# Editing a minibinder against a DUF3211 domain-containing protein

The target is a DUF3211 domain-containing protein from Candidatus Aramenus sulfurataquae.

Target sequence: MIIEVVFRLTHETDAFLKVVSDPSFLIPKAFPPVYSVEVNESRFVAYGKYMGMPFTISGNVFTGENSVIYAFTLSAKGGKGSGRLTVSALGESGSIKLDFEGFMHRLVGTFLIRKWLENFAKNLNEEVRLERIKRKI

Starting binder: MSEEEREDEEEVLEELRGVKEMIKGIEKNGGIDPEFIRRYLELLSKLFKKSPVVQSRIRFLLRLLEEAERRRREEEED

Backbone model:
């Protein structure tokens, strides 16, 4: 499954990528069923519950010059999956790309995940603005 | 109906074909929890309240799910 959303970016690249490279900021906003994230350096573990089914997303964050990549494994009762979430920033344009394979994408479905990512992208400039104020950056 | 709403409807109908195959597999593999499938179908029903085609497909799938659950219980008793 591959989903890509493009949006207008109103932040400087460095500031934007610094905010979205934080799993505690990004993961719950991109995947609303996530309620808790633990971070240790580049590693993260996210905990969520979807339709009564608990799940875990674990992985690493890799930051590049114009992008941040979340490489992760999703685990739940009944299956596992693996994926990559890439957030890119080039000039006044940003993108979010999810490449995911596994059990869960068949149940949640591309439609719902696309709607989550579209909503995340729609609100992202404002959410980053608020976070930058909070962090004084 | 907007173009985005039409595209959403087409996408979810294709996904519901996949849900049908998952329901058929419940008896054979002990696959996905039937209650999870039920909750997912109910969520889609709420999101597509105004789509008769989606509603009809979901009602059919809910009946198939109940039937698959019943047959699985009968096999466990044998």
């Amino acid at each position: 499954m591959i989903i890509e959303v493009v949006f207008r970016l109103t932040h400087e690249t460095d500031a934007f990528l610094k905010v979205v490279s934080d799993p505690s900021f990004l993961i719950p906003k991109a995947f609303p069923p996530v309620y808790s994230v633990e971070v240790n350096e580049s590693r993260f573990v996210a905990y969520g519950k979807y339709m009564g089914m608990p799940f875990t997303i674990s992985g690493n964050v890799f930051t590049g010059e114009n992008s941040v990549i979340y490489a992760f494994t999703l685990s739940a009762k009944g299956g596992k999956g693996s994926g990559r979430l890439t957030v890119s920033a080039l000039g006044e344009s940003g993108s979010i790309k999810l490449d995911f394979e596994g059990f869960m994408h068949r149940l949640v479905g591309t439609f719902l995940i696309r709607k989550w990512l579209e909503n995340f992208a729609k609100n992202l400039n404002e959410e980053v603005r608020l976070e930058r104020i909070k962090r004084k950056i | 109906m907007s173009e985005e709403e039409r595209e959403d409807e087409e996408e979810v109908l294709e996904e519901l074909r996949g849900v049908k195959e998952m329901i058929k597999g419940i008896e054979k593999n002990g696959g996905i929890d039937p209650e999870f499938i039920r909750r997912y179908l109910e969520l889609l029903s709420k999101l597509f309240k105004k789509s008769p085609v989606v509603q009809s497909r979901i009602r059919f799938l809910l009946r198939l799910l109940e039937e698959a659950e019943r047959r699985r219980r009968e096999e466990e008793e044998d």

All structures and binding outcomes described here were computed, and none was measured.

## Round 1: F36Y

With F36Y, in the binder's second helix, computed binding stayed about the same. Phe36 had rested against the target's Tyr50, Met51, Met53 and Leu107, a largely hydrophobic patch. Tyrosine keeps the ring and adds a hydroxyl, but this variant could not be placed reliably, so its contacts were unknown. Phe36 stayed.

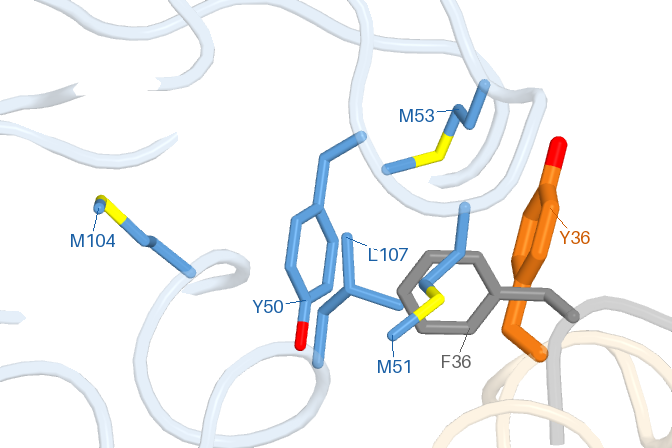
F36Y near the target's Tyr50, Met51, Met53 and Leu107, with the old side chain gray, the new one orange and target residues blue. Dashes in these pictures mark polar contacts in a single prediction; the discussion ignores those that don't recur across predictions.

## Round 2: E15R and L44M

Combining E15R in the first helix with L44M in the second was predicted to make binding worse. The binder's Glu15 had hydrogen-bonded to the backbone of the target's Thr110 and Phe111, while Leu44 only grazed Phe111. Arginine cannot accept hydrogen bonds as a carboxylate does, which may have mattered, but the modelled arrangement was uncertain and neither change could be singled out. Both were dropped.

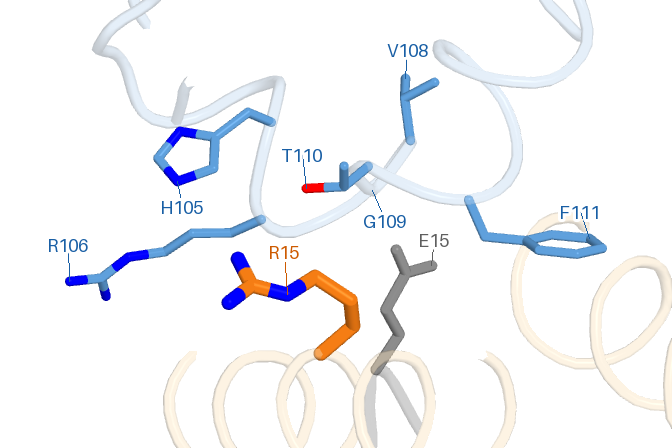
E15R beside the target's Gly109, Thr110 and Phe111.

## Round 3: Y40I and L47I

Computed binding went up with Y40I and L47I, both in the second helix. The binder's Tyr40 had leaned on the target's Val108, whereas Ile40 met Tyr50. Leu47 had hardly reached the target's Phe111, but Ile47 sat against it, and the unchanged Leu44 gained contact with the target's Leu112. The branched side chains probably let this helix fit the hydrophobic surface more closely, though their separate contributions were unknown. This became the best design so far.

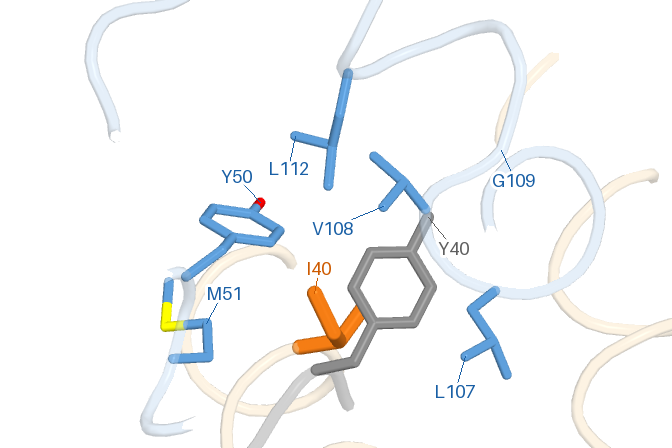
Y40I among the target's Tyr50, Met51, Val108 and Leu112.

## Round 4: E15A and L43F

The design carrying E15A and L43F was predicted to bind far worse than the best design so far. In the first helix, alanine removed the carboxylate that bonded to the target's Thr110 and Phe111 backbone. In the second, a bulky ring replaced Leu43, which had lain against the target's Met51 and Leu112. Lost hydrogen bonds or crowding could have been responsible, but there was no dependable structure to decide between them. Neither change was kept.

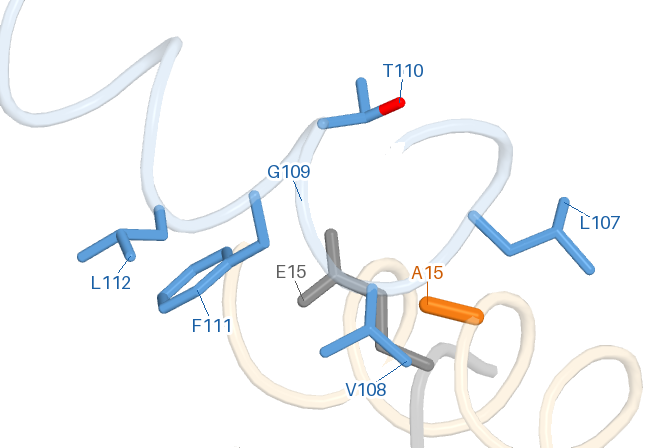
E15A next to the target's Gly109, Thr110 and Phe111.

## Round 5: L44M

L44M, this time alone, lowered computed binding. The binder's Leu44 had by now settled against the target's Phe111 and Leu112 from the second helix. Methionine is also hydrophobic, but longer and more flexible, so it may have filled that space less well. Its placement was too uncertain to confirm this, and leucine remained.

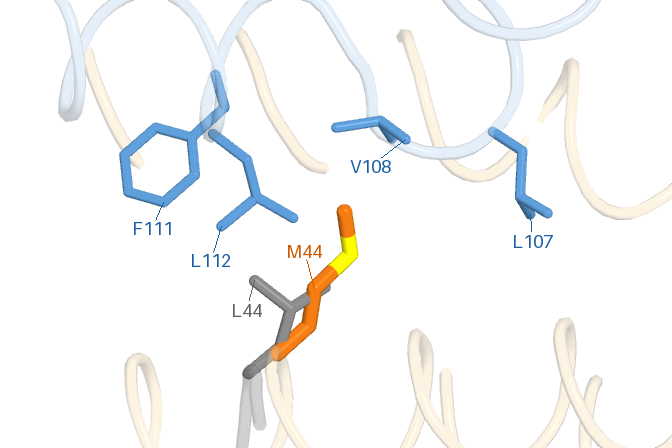
L44M near the target's Phe111 and Leu112.

## Round 6: M22T and L43H

With M22T in the first helix and L43H in the second, the design was predicted to bind better. Met22 had touched the target's Arg106 and Leu107, and the smaller Thr22 kept only Leu107. His43 lay against the target's Met51 and Leu112, as leucine had, while the binder's Ile40 picked up Met51. That suggested a subtle repacking, but did not show which change helped. Both were carried forward.

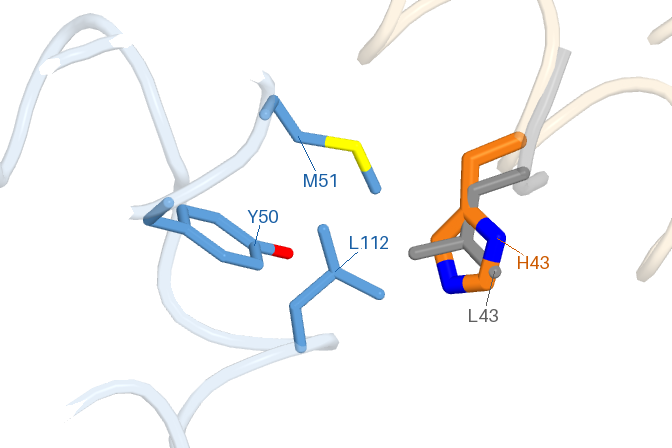
L43H with the target's Tyr50, Met51 and Leu112.

## Round 7: E15D

E15D, in the first helix, sent computed binding up by a large margin. The binder's Asp15 kept the hydrogen bonds to the backbone of the target's Thr110 and Phe111 and stayed against Gly109 and Thr110. It gave up glutamate's additional hydrogen bond to Thr110 and its packing with Phe111, while the binder's Glu11 gained close contact with the target's Arg114.

Aspartate carries the same charge on a shorter, less flexible side chain. It plausibly held the carboxylate at a better distance from the backbone NH groups, with less freedom to lose on binding. This variant became the best design so far.

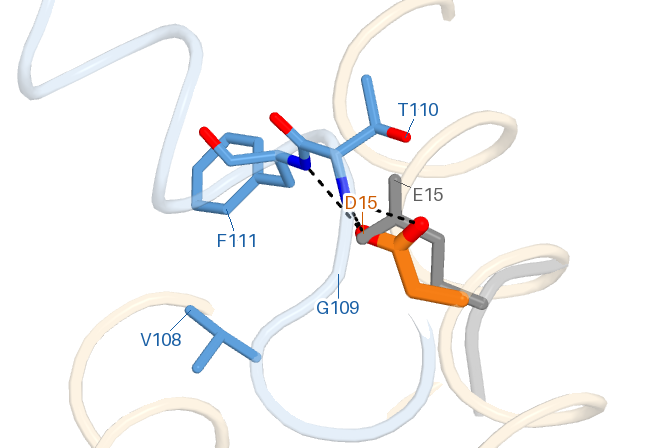
E15D facing the target's Gly109, Thr110 and Phe111.

## Round 8: D8T and I47L

Computed binding fell sharply with D8T and I47L. In the first helix, Thr8 still touched the target's Phe111 but lacked Asp8's salt bridge to Lys115. In the second, Leu47 contacted Phe111 as isoleucine had. The binder's Ile32 also reached the target's Gly78. The missing charge pair was the most visible explanation, although the altered shape at position 47 could have contributed. The pair was discarded.

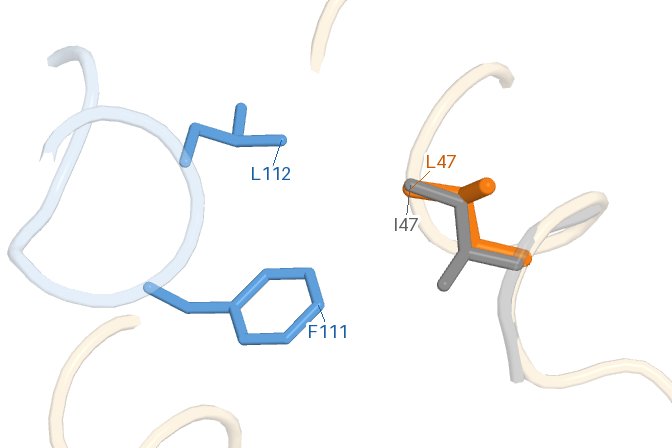
I47L beside the target's Phe111 and Leu112.

## Round 9: E11R and H43L

Pairing E11R with H43L gave a design predicted to bind far worse. From the first helix, Glu11 had formed a salt bridge with the target's Arg114 and touched Thr110 and Phe111. Arg11 kept only the Arg114 contact, now with like charges close together, and the binder's Val12 lost Phe111. In the second helix, Leu43 met the same target residues as histidine, Met51 and Leu112. Repulsion seemed the likeliest cause, though it was not isolated. Glu11 and His43 stayed.

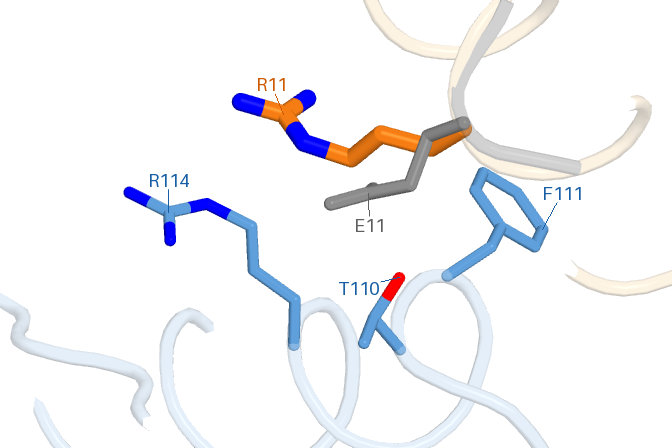
E11R near the target's Thr110, Phe111 and Arg114.

## Round 10: T22N and F48L

T22N and F48L together brought computed binding down. Asn22, in the first helix, retained threonine's contact with the target's Leu107, though it offered a more polar surface. In the second helix, Phe48 had rested on the target's Phe111, whereas Leu48 made no lasting contact. Losing that aromatic pairing may have hurt, but the asparagine could have shared the blame. Neither was retained.

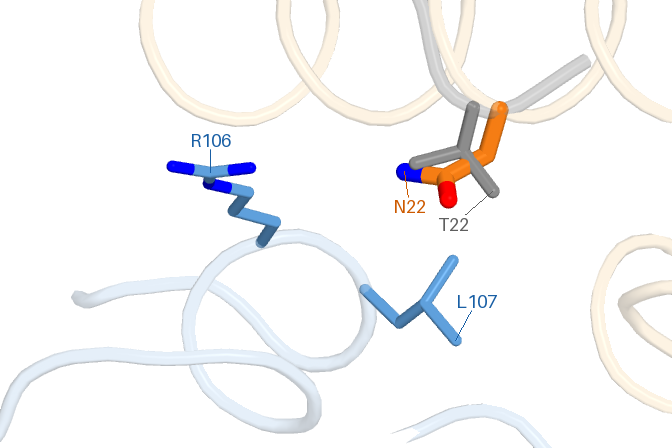
T22N next to the target's Arg106 and Leu107.

## Round 11: S51D

S51D left computed binding essentially unchanged. The binder's position 51 lay in a loop, where neither serine nor aspartate touched the target consistently. The added charge apparently had no partner, and serine was kept.

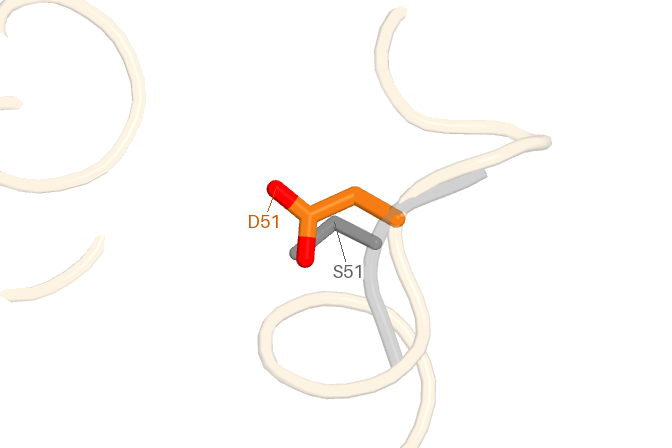
S51D, with no target residue close enough to be drawn.

## Round 12: T22S and I40T

The variant with T22S and I40T was predicted to bind worse. In the first helix, Ser22 lost threonine's contact with the target's Leu107 and merely brushed Arg106. In the second, Ile40 had nestled against the target's Tyr50 and Met51, while Thr40 only skimmed Met51 and Leu107. Each change removed nonpolar surface, so looser packing at either site could explain the result. Both were set aside.

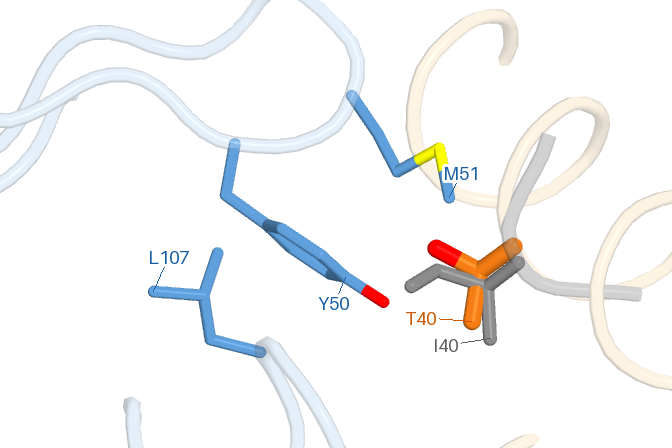
I40T among the target's Tyr50, Met51 and Leu107.

## Round 13: H43Q

Computed binding went down with H43Q in the second helix. The binder's Gln43 gained a hydrogen bond to the target's Tyr50 and kept Met51, but lost Leu112. A flexible amide apparently could not make up for a compact ring spanning Met51 and Leu112, even with a new polar bond. His43 remained.

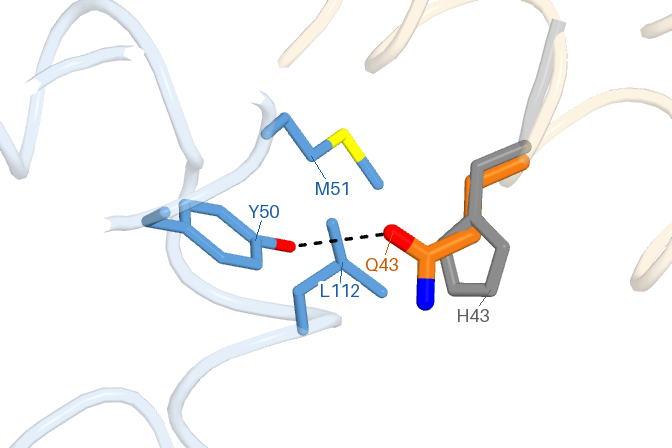
H43Q near the target's Tyr50, Met51 and Leu112.

## Round 14: E11D

E11D, in the first helix, was predicted to weaken binding. Asp11 preserved the salt bridge to the target's Arg114 but lost glutamate's packing against Thr110, Phe111 and Arg114, and the binder's Val12 again lost Phe111. Unlike position 15, this site seemed to need glutamate's length as well as its charge, and Glu11 was kept.

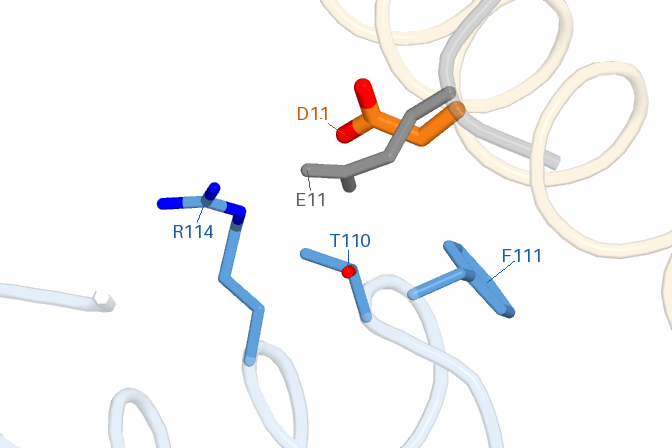
E11D beside the target's Thr110, Phe111 and Arg114.

## Round 15: G31V

G31V made no real difference to computed binding. In a binder loop, Gly31 had only grazed the target's Lys77 and Gly78, and valine made fuller contact with them. The contacts did not explain why this brought no benefit. Glycine stayed.

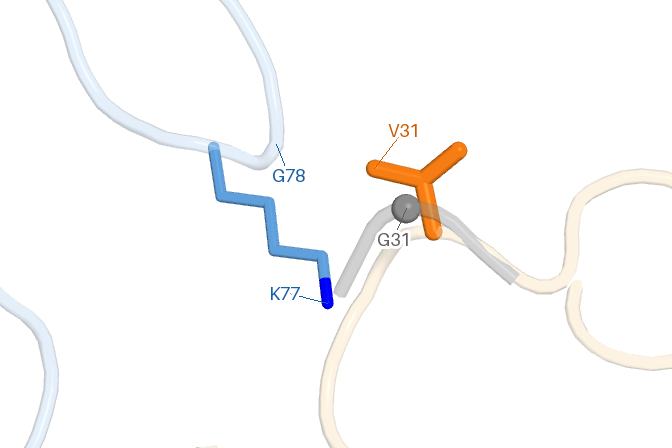
G31V next to the target's Lys77 and Gly78.

## Round 16: D15R and F48H

With D15R in the first helix and F48H in the second, computed binding dropped steeply. Arg15 gave up aspartate's hydrogen bonds to the target's Thr110 and Phe111 backbone and bonded to the backbone of Leu107 and Val108 instead, while His48 lost hold of Phe111. The whole binder shifted: its Asp8 left the target's Phe111 and Lys115, its Glu11 left Thr110, and its Glu7 moved onto Phe111. Either change might have caused this disruption, and both were rejected.

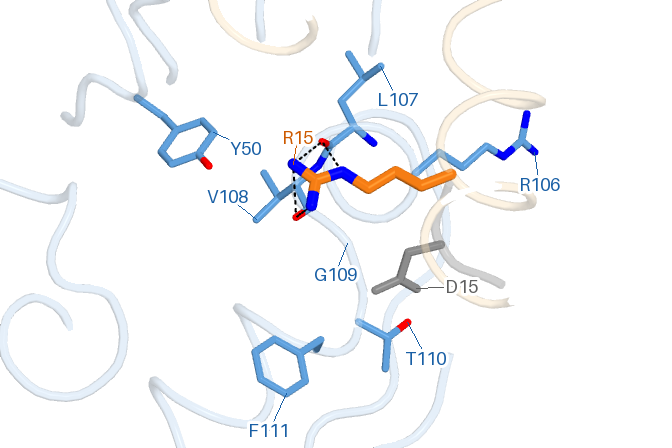
D15R near the target's Leu107, Val108, Gly109, Thr110 and Phe111.

## Round 17: F48H

On its own, F48H was predicted to bind far worse than the best design so far. Here the binder's His48 still touched the target's Phe111 from the second helix, so no lost contact explained the drop. A smaller, more polar ring was probably a poorer partner than phenylalanine. This change could therefore have accounted for much of the previous round's loss. Phe48 stayed.

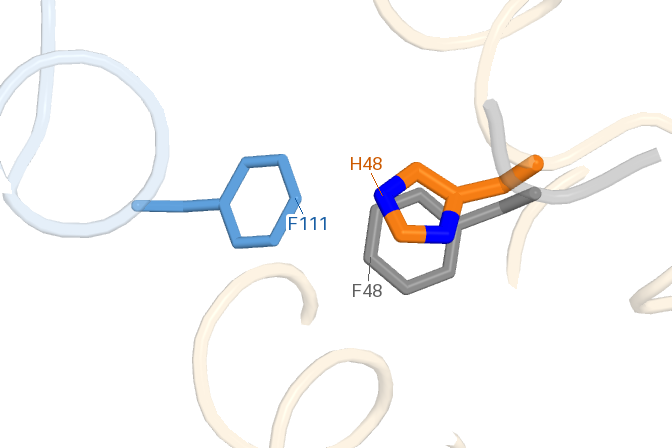
F48H beside the target's Phe111.

## What the predictions favor against this target

The best design overall came from round 7 and carried E15D, M22T, Y40I, L43H and L47I. It was predicted to bind far better than the starting binder, with a confidently modelled interface.

Final binder: MSEEEREDEEEVLEDLRGVKETIKGIEKNGGIDPEFIRRILEHLSKIFKKSPVVQSRIRFLLRLLEEAERRRREEEED

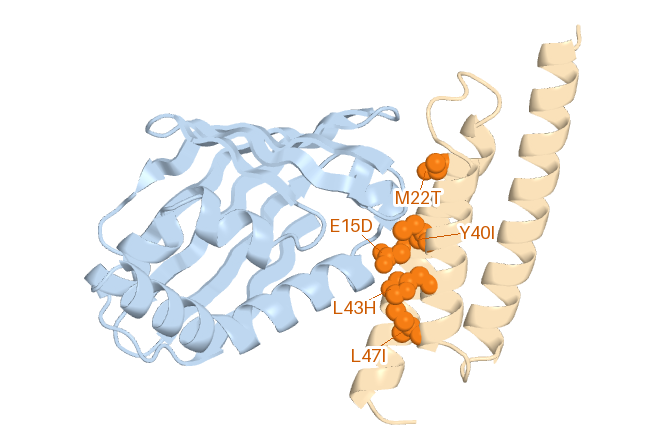
The final complex, with the target pale blue, the binder pale orange and side chains that differ from the start shown as orange spheres.

On the binder's first helix, the predictions favor acidic side chains of the appropriate length: Asp15 for the target's Thr110 and Phe111 backbone, Glu11 for Arg114 and, on less direct evidence, Asp8 for Lys115.

They also favor close hydrophobic cover for the target's Phe111, supplied by the binder's Val12, Leu44, Ile47 and Phe48. Around the target's Tyr50, Met51, Leu107 and Leu112, the preferred set was Thr22, Ile40 and His43, although these arrived in paired changes. The binder's Phe36 contacted this patch too, with tyrosine offering no gain. So did Ile32, Ile37 and Arg39, the last bonding to the target's Met51 backbone, but these were never varied.

The predictions argue against shortening the binder's Glu11, or placing glutamine at 43, methionine at 44 or histidine at 48. Paired changes also cautioned against removing or reversing the first helix's interface charges and trimming positions 22 and 40. Added bulk or charge at loop positions 31 and 51 brought no predicted benefit.